A lysine on a loop of the target, a PilT domain protein from Geodermatophilaceae, meets both chains of the antibody Fv studied here. All structures and binding effects below are computed predictions, not laboratory measurements.

Target: MRVLLDTHALVWAATTPERLGSGADVLADADVRLVSAVSIWELAIKQHLGKLSVGSDVRVWTRRVTSELVLDHLPVTADHAAAVEHLPDVHRDPFDRLLVAQAVAEGAVLLTADDRLTAYGDVVRLVG

Starting design: VH: EVQLVESGGGLVQPGGSLRLSCAASEFIYDDEAMSWVRQAPGKGLEWVSVIAEGGNIGYADSVKGRFTISRDNSKNTLYLQMNSLRAEDTGVYYCARDKHEIMAYWGQGTLVTVSS VL: DIQMTQSPSSLSASVGDRVTITCQASQDVTYKLNWYQQKPGKAPKLLIFDAAELQTGVPSRFSASGSGTDFTFTISSLQPEDIATYYCHQDYGLSYTFGQGTRLEIK

Computed backbone of the complex, before any changes:
Amino acid sequence: MRVLLDTHALVWAATTPERLGSGADVLADADVRLVSAVSIWELAIKQHLGKLSVGSDVRVWTRRVTSELVLDHLPVTADHAAAVEHLPDVHRDPFDRLLVAQAVAEGAVLLTADDRLTAYGDVVRLVG
Amino acid sequence: EVQLVESGGGLVQPGGSLRLSCAASEFIYDDEAMSWVRQAPGKGLEWVSVIAEGGNIGYADSVKGRFTISRDNSKNTLYLQMNSLRAEDTGVYYCARDKHEIMAYWGQGTLVTVSS
Amino acid sequence: DIQMTQSPSSLSASVGDRVTITCQASQDVTYKLNWYQQKPGKAPKLLIFDAAELQTGVPSRFSASGSGTDFTFTISSLQPEDIATYYCHQDYGLSYTFGQGTRLEIK
């Protein structure tokens, strides 16, 4: 199974994996574990605003976490971005919508703590 | 469903101190933001302080330097230490907890009265 | 600090009326604007989040729109139980701000 971590799931996996609940096993058993540039962008914005802190520079933190958790970096392609147009109007957050579009395009399951995203269907797996 | 219960309110003289507590009805494993919001009698809501995920803290200018927010995640408890209290600090103090970055869970409030 | 200005500060309307409240932010808050209802003696209740998203269990007569600095909240057909004070609230950064509130009464 291919998994894609949302921003909070990424932070929890790196700092307090018990918060993932059963999602920790899903992550450990995955064939491919993806981290999107979208999540890194969201993290940078939130840390700049003070809404979330990882305690160090986001670039440095990301490189360390990617190595420690054996994550594959997922860039945003033009096809990923364009696919957002066809998502149902479940939710307005542009970061979440792009992550859902990426998960669909990459054949991955999006791990998220946000139960509002479960309306997108089986592409989303609730953790936490 | 998470329920929040504030305590520690009461009558205090100007210049005095109080410590408010806010406890959750069940254990919460996340550390989403928690806030204090107050409401003077007959007035609107005023945000007081937030402690964000990861530990960053914000204060309203009216309380900066006098109030200290803190959180003990092992006890699911939020605190507000209020020092150098003034009459204008009188009001109902609500505890709020974010769900998905939005203040969705609110307590019933605890009354603080600052009067000689 | 981001200032939030609600208009009007109070209003009276009849059951069945369409009610509109506006909120203006002193700077761009993107879609990070929420609406709360508060009945006398009660804690505030979240109705709408992220400018337009209806909270679970909130009746569909409530709606909102806007982005940036200008936001609108609407009750399509006022009901007696909608007597309350309504607040807009921005949560863009770490300095949350409420509007001054709009007190809604039934004629």
């Amino acid at each position: 199974m291919r998994v894609l971590l949302d921003t909070h799931a990424l932070v929890w996996a790196a700092t307090t994996p018990e918060r993932l609940g059963s999602g920790a096993d899903v992550l450990a058993d995955a064939d491919v574990r993806l981290v999107s540039a979208v999540s890194i962008w969201e993290l940078a914005i939130k840390q700049h605003l003070g809404k979330l802190s990882v305690g160090s520079d986001v670039r440095v933190w990301t490189r360390r976490v990617t190595s420690e958790l054996v994550l594959d970096h997922l860039p945003v392609t033009a096809d990923h971005a364009a696919a957002v147009e066809h998502l149902p109007d479940v939710h307005r957050d542009p970061f979440d919508r792009l992550l859902v579009a990426q998960a669909v395009a990459e054949g991955a399951v999006l791990l998220t703590a946000d139960d509002r995203l479960t309306a997108y269907g089986d592409v989303v797996r609730l953790v936490g | 469903e998470v329920q929040l219960v504030e305590s520690g309110g009461g009558l205090v003289q100007p210049g005095g101190s109080l410590r408010l507590s806010c406890a959750a009805s069940e254990f919460i494993y996340d550390d989403e933001a928690m806030s204090w919001v107050r409401q003077a009698p007959g007035k609107g809501l005023e945000w007081v302080s937030v402690i964000a995920e990861g530990g960053n803290i914000g204060y309203a200018d009216s309380v900066k330097g006098r109030f200290t927010i803190s959180r003990d995640n092992s006890k699911n408890t939020l605190y507000l230490q209020m020092n150098s209290l003034r009459a204008e600090d009188t009001g109902v103090y609500y505890c709020a907890r974010d769900k998905h970055e939005i203040m969705a869970y609110w307590g019933q409030g605890t009354l603080v009265t600052v009067s000689s | 600090d981001i200032q939030m200005t609600q208009s009007p500060s109070s209003l009276s309307a009849s059951v069945g009326d369409r009610v509109t409240i506006t909120c203006q932010a002193s700077q761009d808050v993107t879609y990070k604007l929420n609406w709360y209802q508060q009945k006398p003696g009660k804690a505030p209740k979240l109705l709408i989040f992220d400018a337009a998203e209806l909270q679970t269990g909130v009746p569909s007569r409530f709606s909102a729109s806007g982005s940036g600095t200008d936001f609108t909240f609407t009750i399509s057909s006022l009901q007696p139980e909608d007597i309350a004070t309504y607040y807009c609230h921005q949560d863009y950064g770490l300095s949350y701000t409420f509007g001054q509130g709009t007190r809604l009464e039934i004629k």

Numbering is sequential along each chain. Binder residues are marked VH or VL, and unmarked residues, like that lysine, Lys51, are the target's. Each variant is compared with its parent, the best design so far.

## VH 56, VL 51

Any binding benefit from glutamate in place of VH Asn56 and aspartate in place of VL Ala51?

Prediction: None. They are a large liability.

VH Asn56 lies against Gly50 and hydrogen-bonds to its backbone, while VL Ala51 has no lasting contact. The variant cannot be placed reliably, so its contacts are unknown, but an acid may substitute poorly for the amide's hydrogen-bond donor.

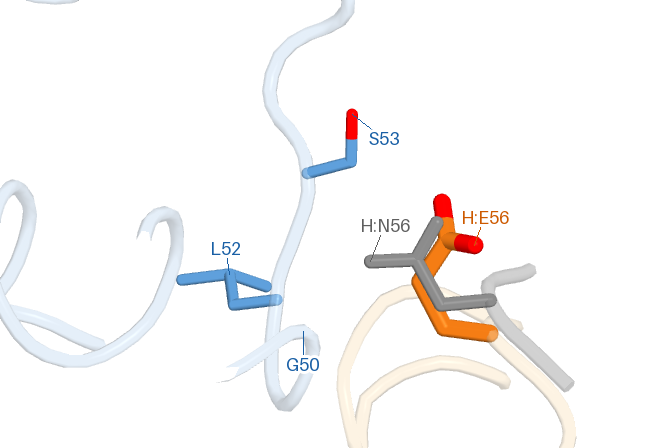
Glutamate in place of VH Asn56 near Gly50, with the old side chain gray, the new orange and target residues blue. The close-ups each come from a single predicted structure, whose polar contacts are dashed; the text follows the consensus of the predictions, so the two can differ.

## VL 50, 91

How do alanine in place of VL Asp50 and asparagine in place of VL Asp91 affect binding?

Prediction: Very unfavourably.

In the parent, VL Asp50 grazes Arg92 and Arg116, and the VL Asp91 backbone hydrogen-bonds to Lys51. No dependable complex emerges. Removing negative charge near these basic residues may be the cost.

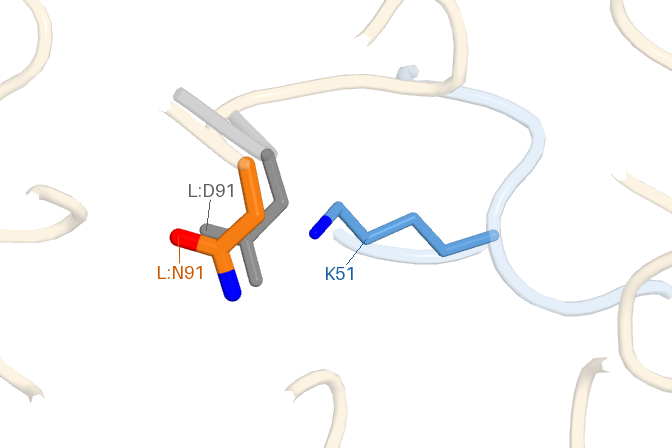
Asparagine in place of VL Asp91, beside Lys51.

## VH 30, 56, VL 31

Do asparagine in place of VH Asp30, aspartate in place of VH Asn56 and isoleucine in place of VL Tyr31 damage the interface?

Prediction: Yes, binding likely suffers badly.

VH Asp30 only brushes Trp12 and Arg19, whereas VH Asn56 holds Gly50 and VL Tyr31 rests on Pro94. The new arrangement is uncertain, and no replacement can be singled out.

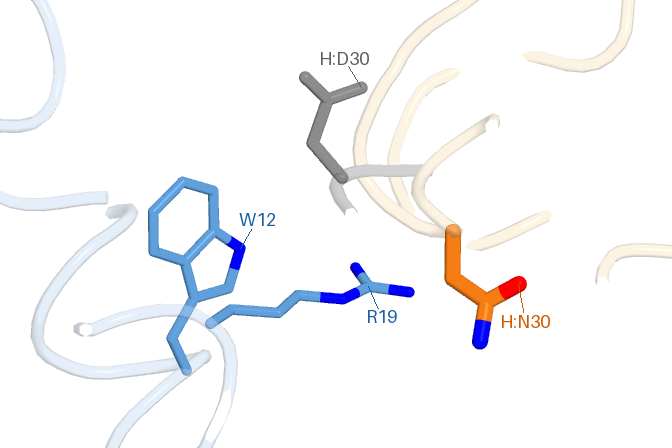
Asparagine in place of VH Asp30 near Trp12 and Arg19, overlaid on the parent's pose.

## VL 31, 92, 94

With lysine in place of VL Tyr31, threonine in place of VL Tyr92 and valine in place of VL Leu94, does binding go down?

Prediction: Yes, sharply.

The original side chains cover Pro94, Leu49 and Gly50 respectively. Losing rings and bulk plausibly weakens that packing, although the variant's position is unresolved.

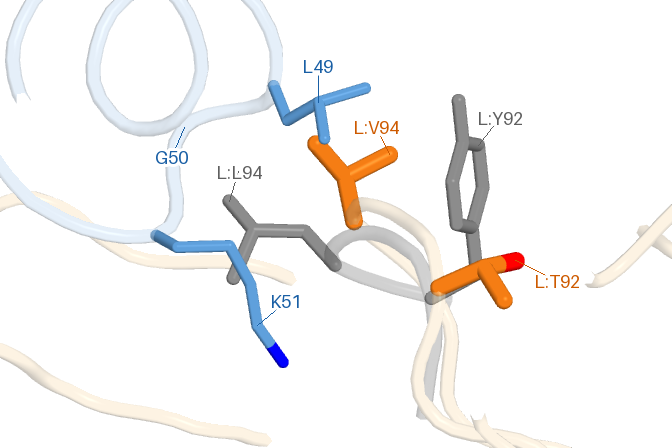
Valine in place of VL Leu94 and threonine in place of VL Tyr92 near Leu49 and Gly50, overlaid on the parent's pose.

## VL 31, 51, 92

Any gain from arginine in place of both VL Tyr31 and VL Tyr92, with valine in place of VL Ala51?

Prediction: None. Binding is far worse.

Again the rings on Pro94 and Leu49 go, and no trustworthy pose results. Added positive charge may also suit this lysine- and arginine-bearing site poorly.

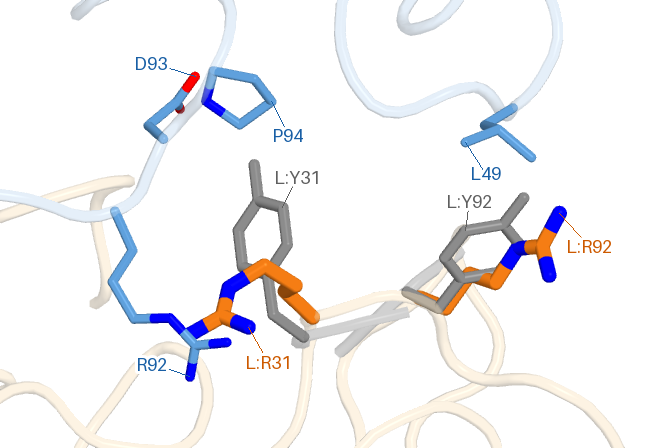
Arginine in place of VL Tyr92 and VL Tyr31 near Leu49, Arg92 and Pro94, overlaid on the parent's pose.

## VH 31, 56

What is the effect of tyrosine in place of VH Asp31 and aspartate in place of VH Asn56?

Prediction: Strongly unfavourable.

Tyrosine cannot reproduce VH Asp31's salt bridge to Arg19, and the new contacts are unclear. Every variant with an acid at VH 56 fares badly, though always alongside other replacements.

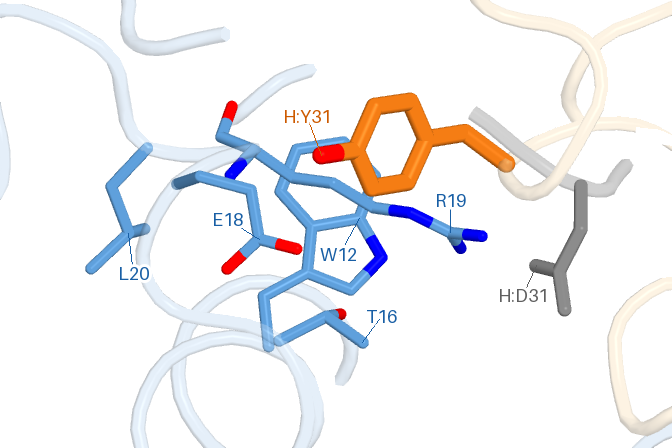
Tyrosine in place of VH Asp31 near Trp12 and Arg19, overlaid on the parent's pose.

## VH 52, 102, VL 91

Is the interface harmed by valine in place of both VH Ala52 and VH Ile102, with asparagine in place of VL Asp91?

Prediction: No, binding likely holds. The parent stays.

VH Val52 still meets Lys51 and VH 102 remains without a steady partner, though VH Glu53 loses its hydrogen bond to His8. VL Asn91 keeps the backbone bond to Lys51, which casts suspicion on the alanine at VL 50 that accompanied it earlier.

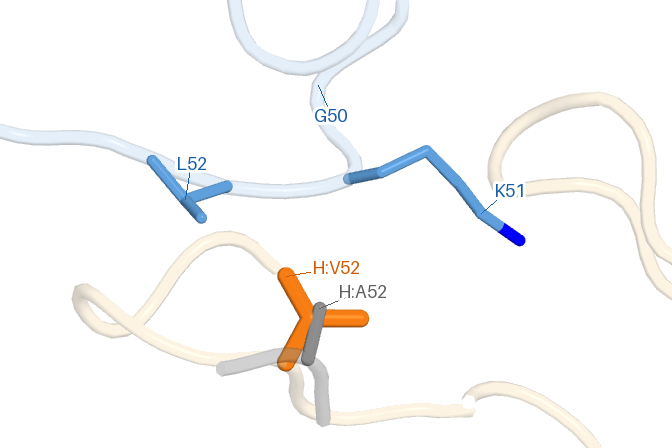
Valine in place of VH Ala52, beside Lys51.

## VH 53, VL 91

Does binding drop with tyrosine in place of VH Glu53 and serine in place of VL Asp91?

Prediction: Yes, it drops.

VH Glu53 hydrogen-bonds to His8, lies against Leu52 and pairs backbones with Ser53. A bulky ring may not fit there, but the pose is doubtful, and the serine replacement near Lys51 could contribute.

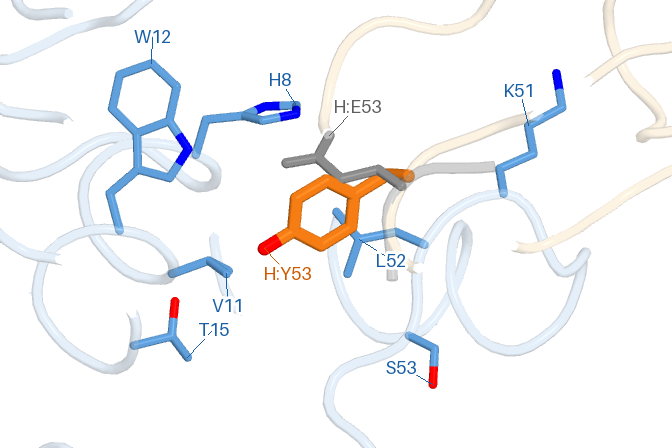
Tyrosine in place of VH Glu53, near His8, Leu52 and Ser53.

## VH 102, VL 93

Any benefit from leucine in place of VH Ile102 and serine in place of VL Gly93?

Prediction: No benefit, no harm. The parent stays.

VH Leu102 just reaches Arg116. Lys51 loses hydrogen bonds to the VL 93 backbone and VL Tyr96, perhaps offset by VH Glu101 settling against His8, albeit near the like-charged Glu42.

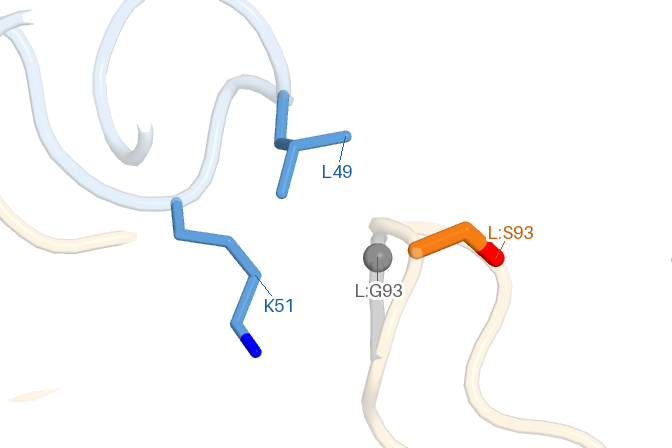
Serine in place of VL Gly93, near Leu49 and Lys51.

## VH 30, 100

How does binding respond to tyrosine in place of VH Asp30 and asparagine in place of VH His100?

Prediction: Favourably. This variant becomes the parent.

VH Asn100 keeps the histidine's contact with Asp114 and hydrogen bond to Asp115, but not its packing against Arg116. VH Tyr30 finds no steady partner. The gain may be indirect: VH Glu32 now forms a salt bridge with Arg19, and VH Glu101 meets His8.

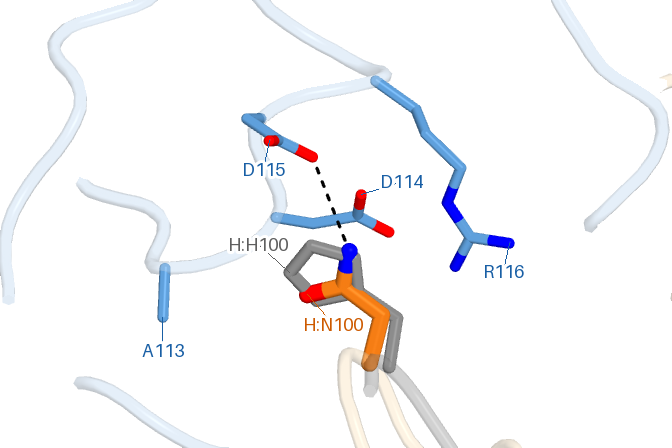
Asparagine in place of VH His100, near Asp114, Asp115 and Arg116.

## VH 57, 102

Does threonine in place of both VH Ile57 and VH Ile102 damage the interface?

Prediction: No, binding likely holds. Neither is carried forward.

Little is at stake, since VH Ile102 merely skims Arg116 and VH Ile57, like both threonines, lacks a stable contact. Elsewhere, VL Leu94 gains packing with Lys51 while VH Asn100 loses it with Asp114.

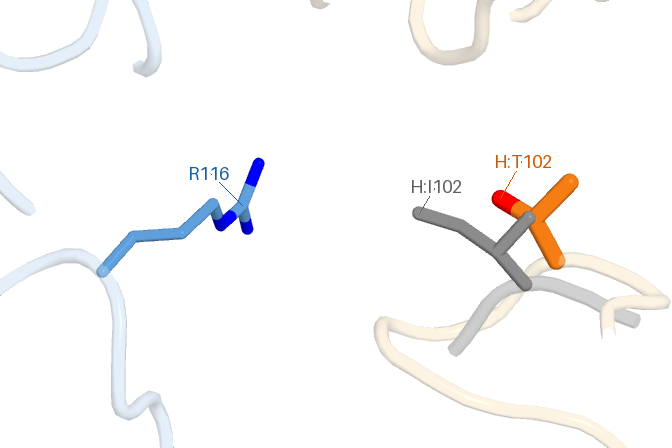
Threonine in place of VH Ile102, near Arg116.

## VH 54, VL 50

With asparagine in place of VH Gly54 and alanine in place of VL Asp50, does binding fall?

Prediction: Yes, steeply.

Alanine cannot make the salt bridge that VL Asp50 forms with Arg116 in this parent, and a side chain at VH 54 might crowd Ser53. Without a reliable pose, either explanation remains possible.

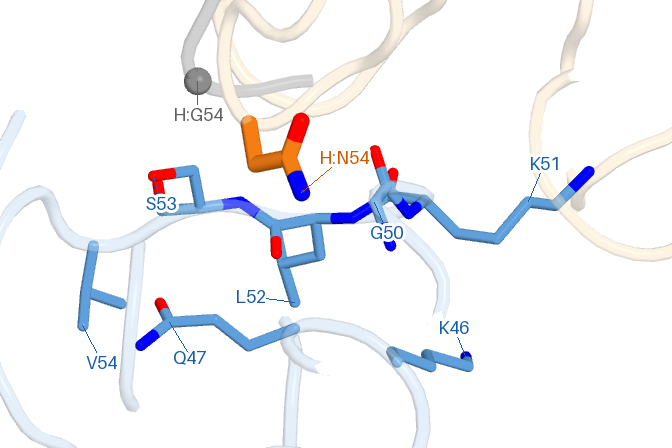
Asparagine in place of VH Gly54 near Ser53, overlaid on the parent's pose.

## VH 32, VL 53

Any advantage to aspartate in place of both VH Glu32 and VL Glu53?

Prediction: Yes, an expected benefit. Both are carried forward.

VH Asp32 retains the Arg19 salt bridge, with less packing. VL Asp53 still lies against His91 and Arg92, bonding to the latter's backbone. Such similar contacts do not explain the gain.

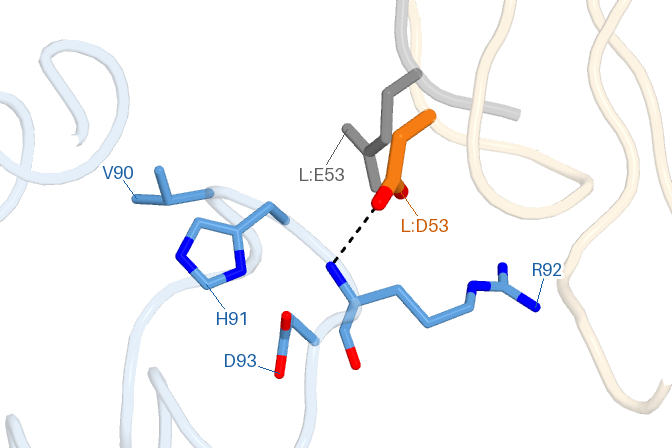
Aspartate in place of VL Glu53, beside His91 and Arg92.

## VH 29, VL 33, 52

How would you characterise phenylalanine in place of VH Tyr29, valine in place of VL Leu33 and glycine in place of VL Ala52?

Prediction: Favourable. Binding improves, and this becomes the parent.

VH 29 loses a faint contact with Glu18, VL 33 has none that lasts, and VL 52 still grazes Arg92. A new backbone hydrogen bond from VL Asp50 to Arg92 suggests a helpful loop adjustment.

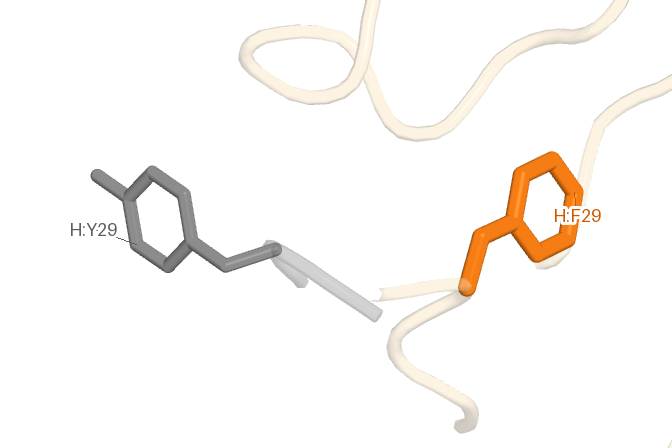
Phenylalanine in place of VH Tyr29, with the old binder overlaid on the new pose and no target residue close enough to draw.

## VL 31, 51, 96

Do phenylalanine in place of VL Tyr31, valine in place of VL Ala51 and lysine in place of VL Tyr96 hurt the interface?

Prediction: No, binding likely stays level. The parent is kept.

VL Phe31 stays on Pro94 and trades Arg92 for Asp93, suggesting the ring matters more than the hydroxyl. VL Val51 and VL Lys96 make no steady contact. Packing on Gly50 and hydrogen bonds to Lys51 thin out, without evident cost.

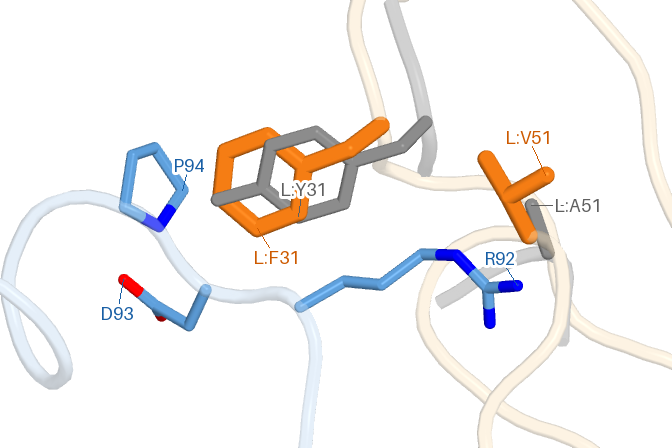
Phenylalanine in place of VL Tyr31 and valine in place of VL Ala51, with Arg92, Asp93 and Pro94.

## VL 49, 50, 91

Does binding decline with leucine in place of VL Phe49, glutamate in place of VL Asp50 and glutamine in place of VL Asp91?

Prediction: Yes, it declines.

VL Leu49 still meets Arg116, and VL Gln91 keeps the backbone bond to Lys51. VL Glu50 exchanges the Arg92 bond for an Arg116 salt bridge. However, VH Lys99 loses its Asp115 salt bridge and VH Asn100 lets go of Asp114, which may outweigh the new contacts.

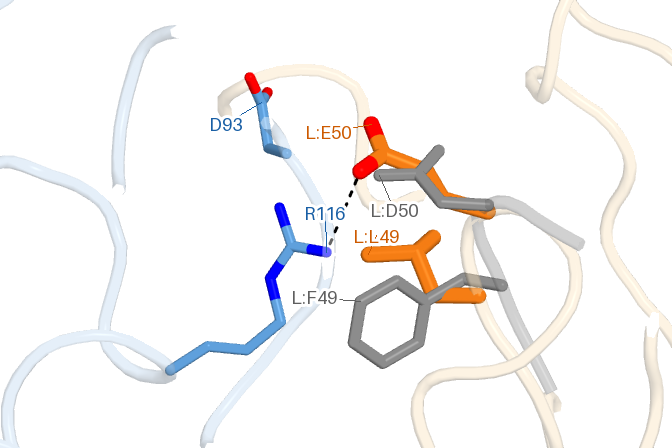
Glutamate in place of VL Asp50 and leucine in place of VL Phe49, near Asp93 and Arg116.

## What the target wants

The best design carries VH Phe29, Tyr30, Asp32 and Asn100, with VL Val33, Gly52 and Asp53. It is predicted to bind far better than the start, with moderate confidence in its interface.

Final design: VH: EVQLVESGGGLVQPGGSLRLSCAASEFIFYDDAMSWVRQAPGKGLEWVSVIAEGGNIGYADSVKGRFTISRDNSKNTLYLQMNSLRAEDTGVYYCARDKNEIMAYWGQGTLVTVSS VL: DIQMTQSPSSLSASVGDRVTITCQASQDVTYKVNWYQQKPGKAPKLLIFDAGDLQTGVPSRFSASGSGTDFTFTISSLQPEDIATYYCHQDYGLSYTFGQGTRLEIK

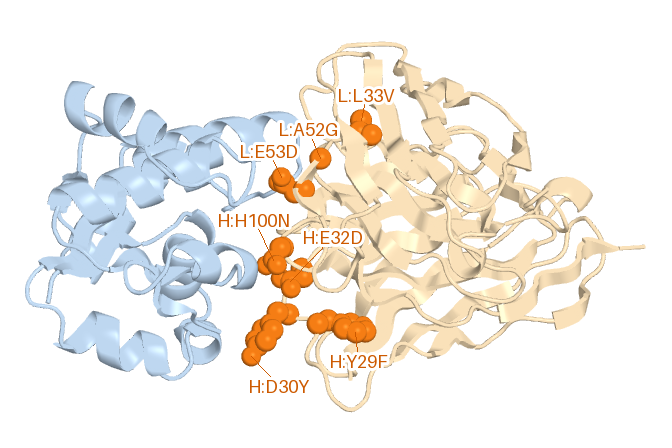
The final complex, with the target pale blue, the binder pale orange and side chains that differ from the start as orange spheres.

The predictions favour acids facing the target's bases: aspartate at VH 32 for Arg19, glutamate at VH 101 for Lys46, and aspartates at VL 50 and 53 beside Arg92. Asp114 and Asp115 suit lysine at VH 99 and a small amide at VH 100. VH Glu53 and VH Asn56 hold the Lys51 loop, while backbone groups at VL 91 and 93 bond to the lysine itself. Aromatic rings at VL 31 and 92 cover Pro94 and Leu49.

The predictions discourage losing those rings, an acid at VH 56, alanine at VL 50, and tyrosine at VH 31 or 53. Because the replacements come in combination, each preference remains an inference.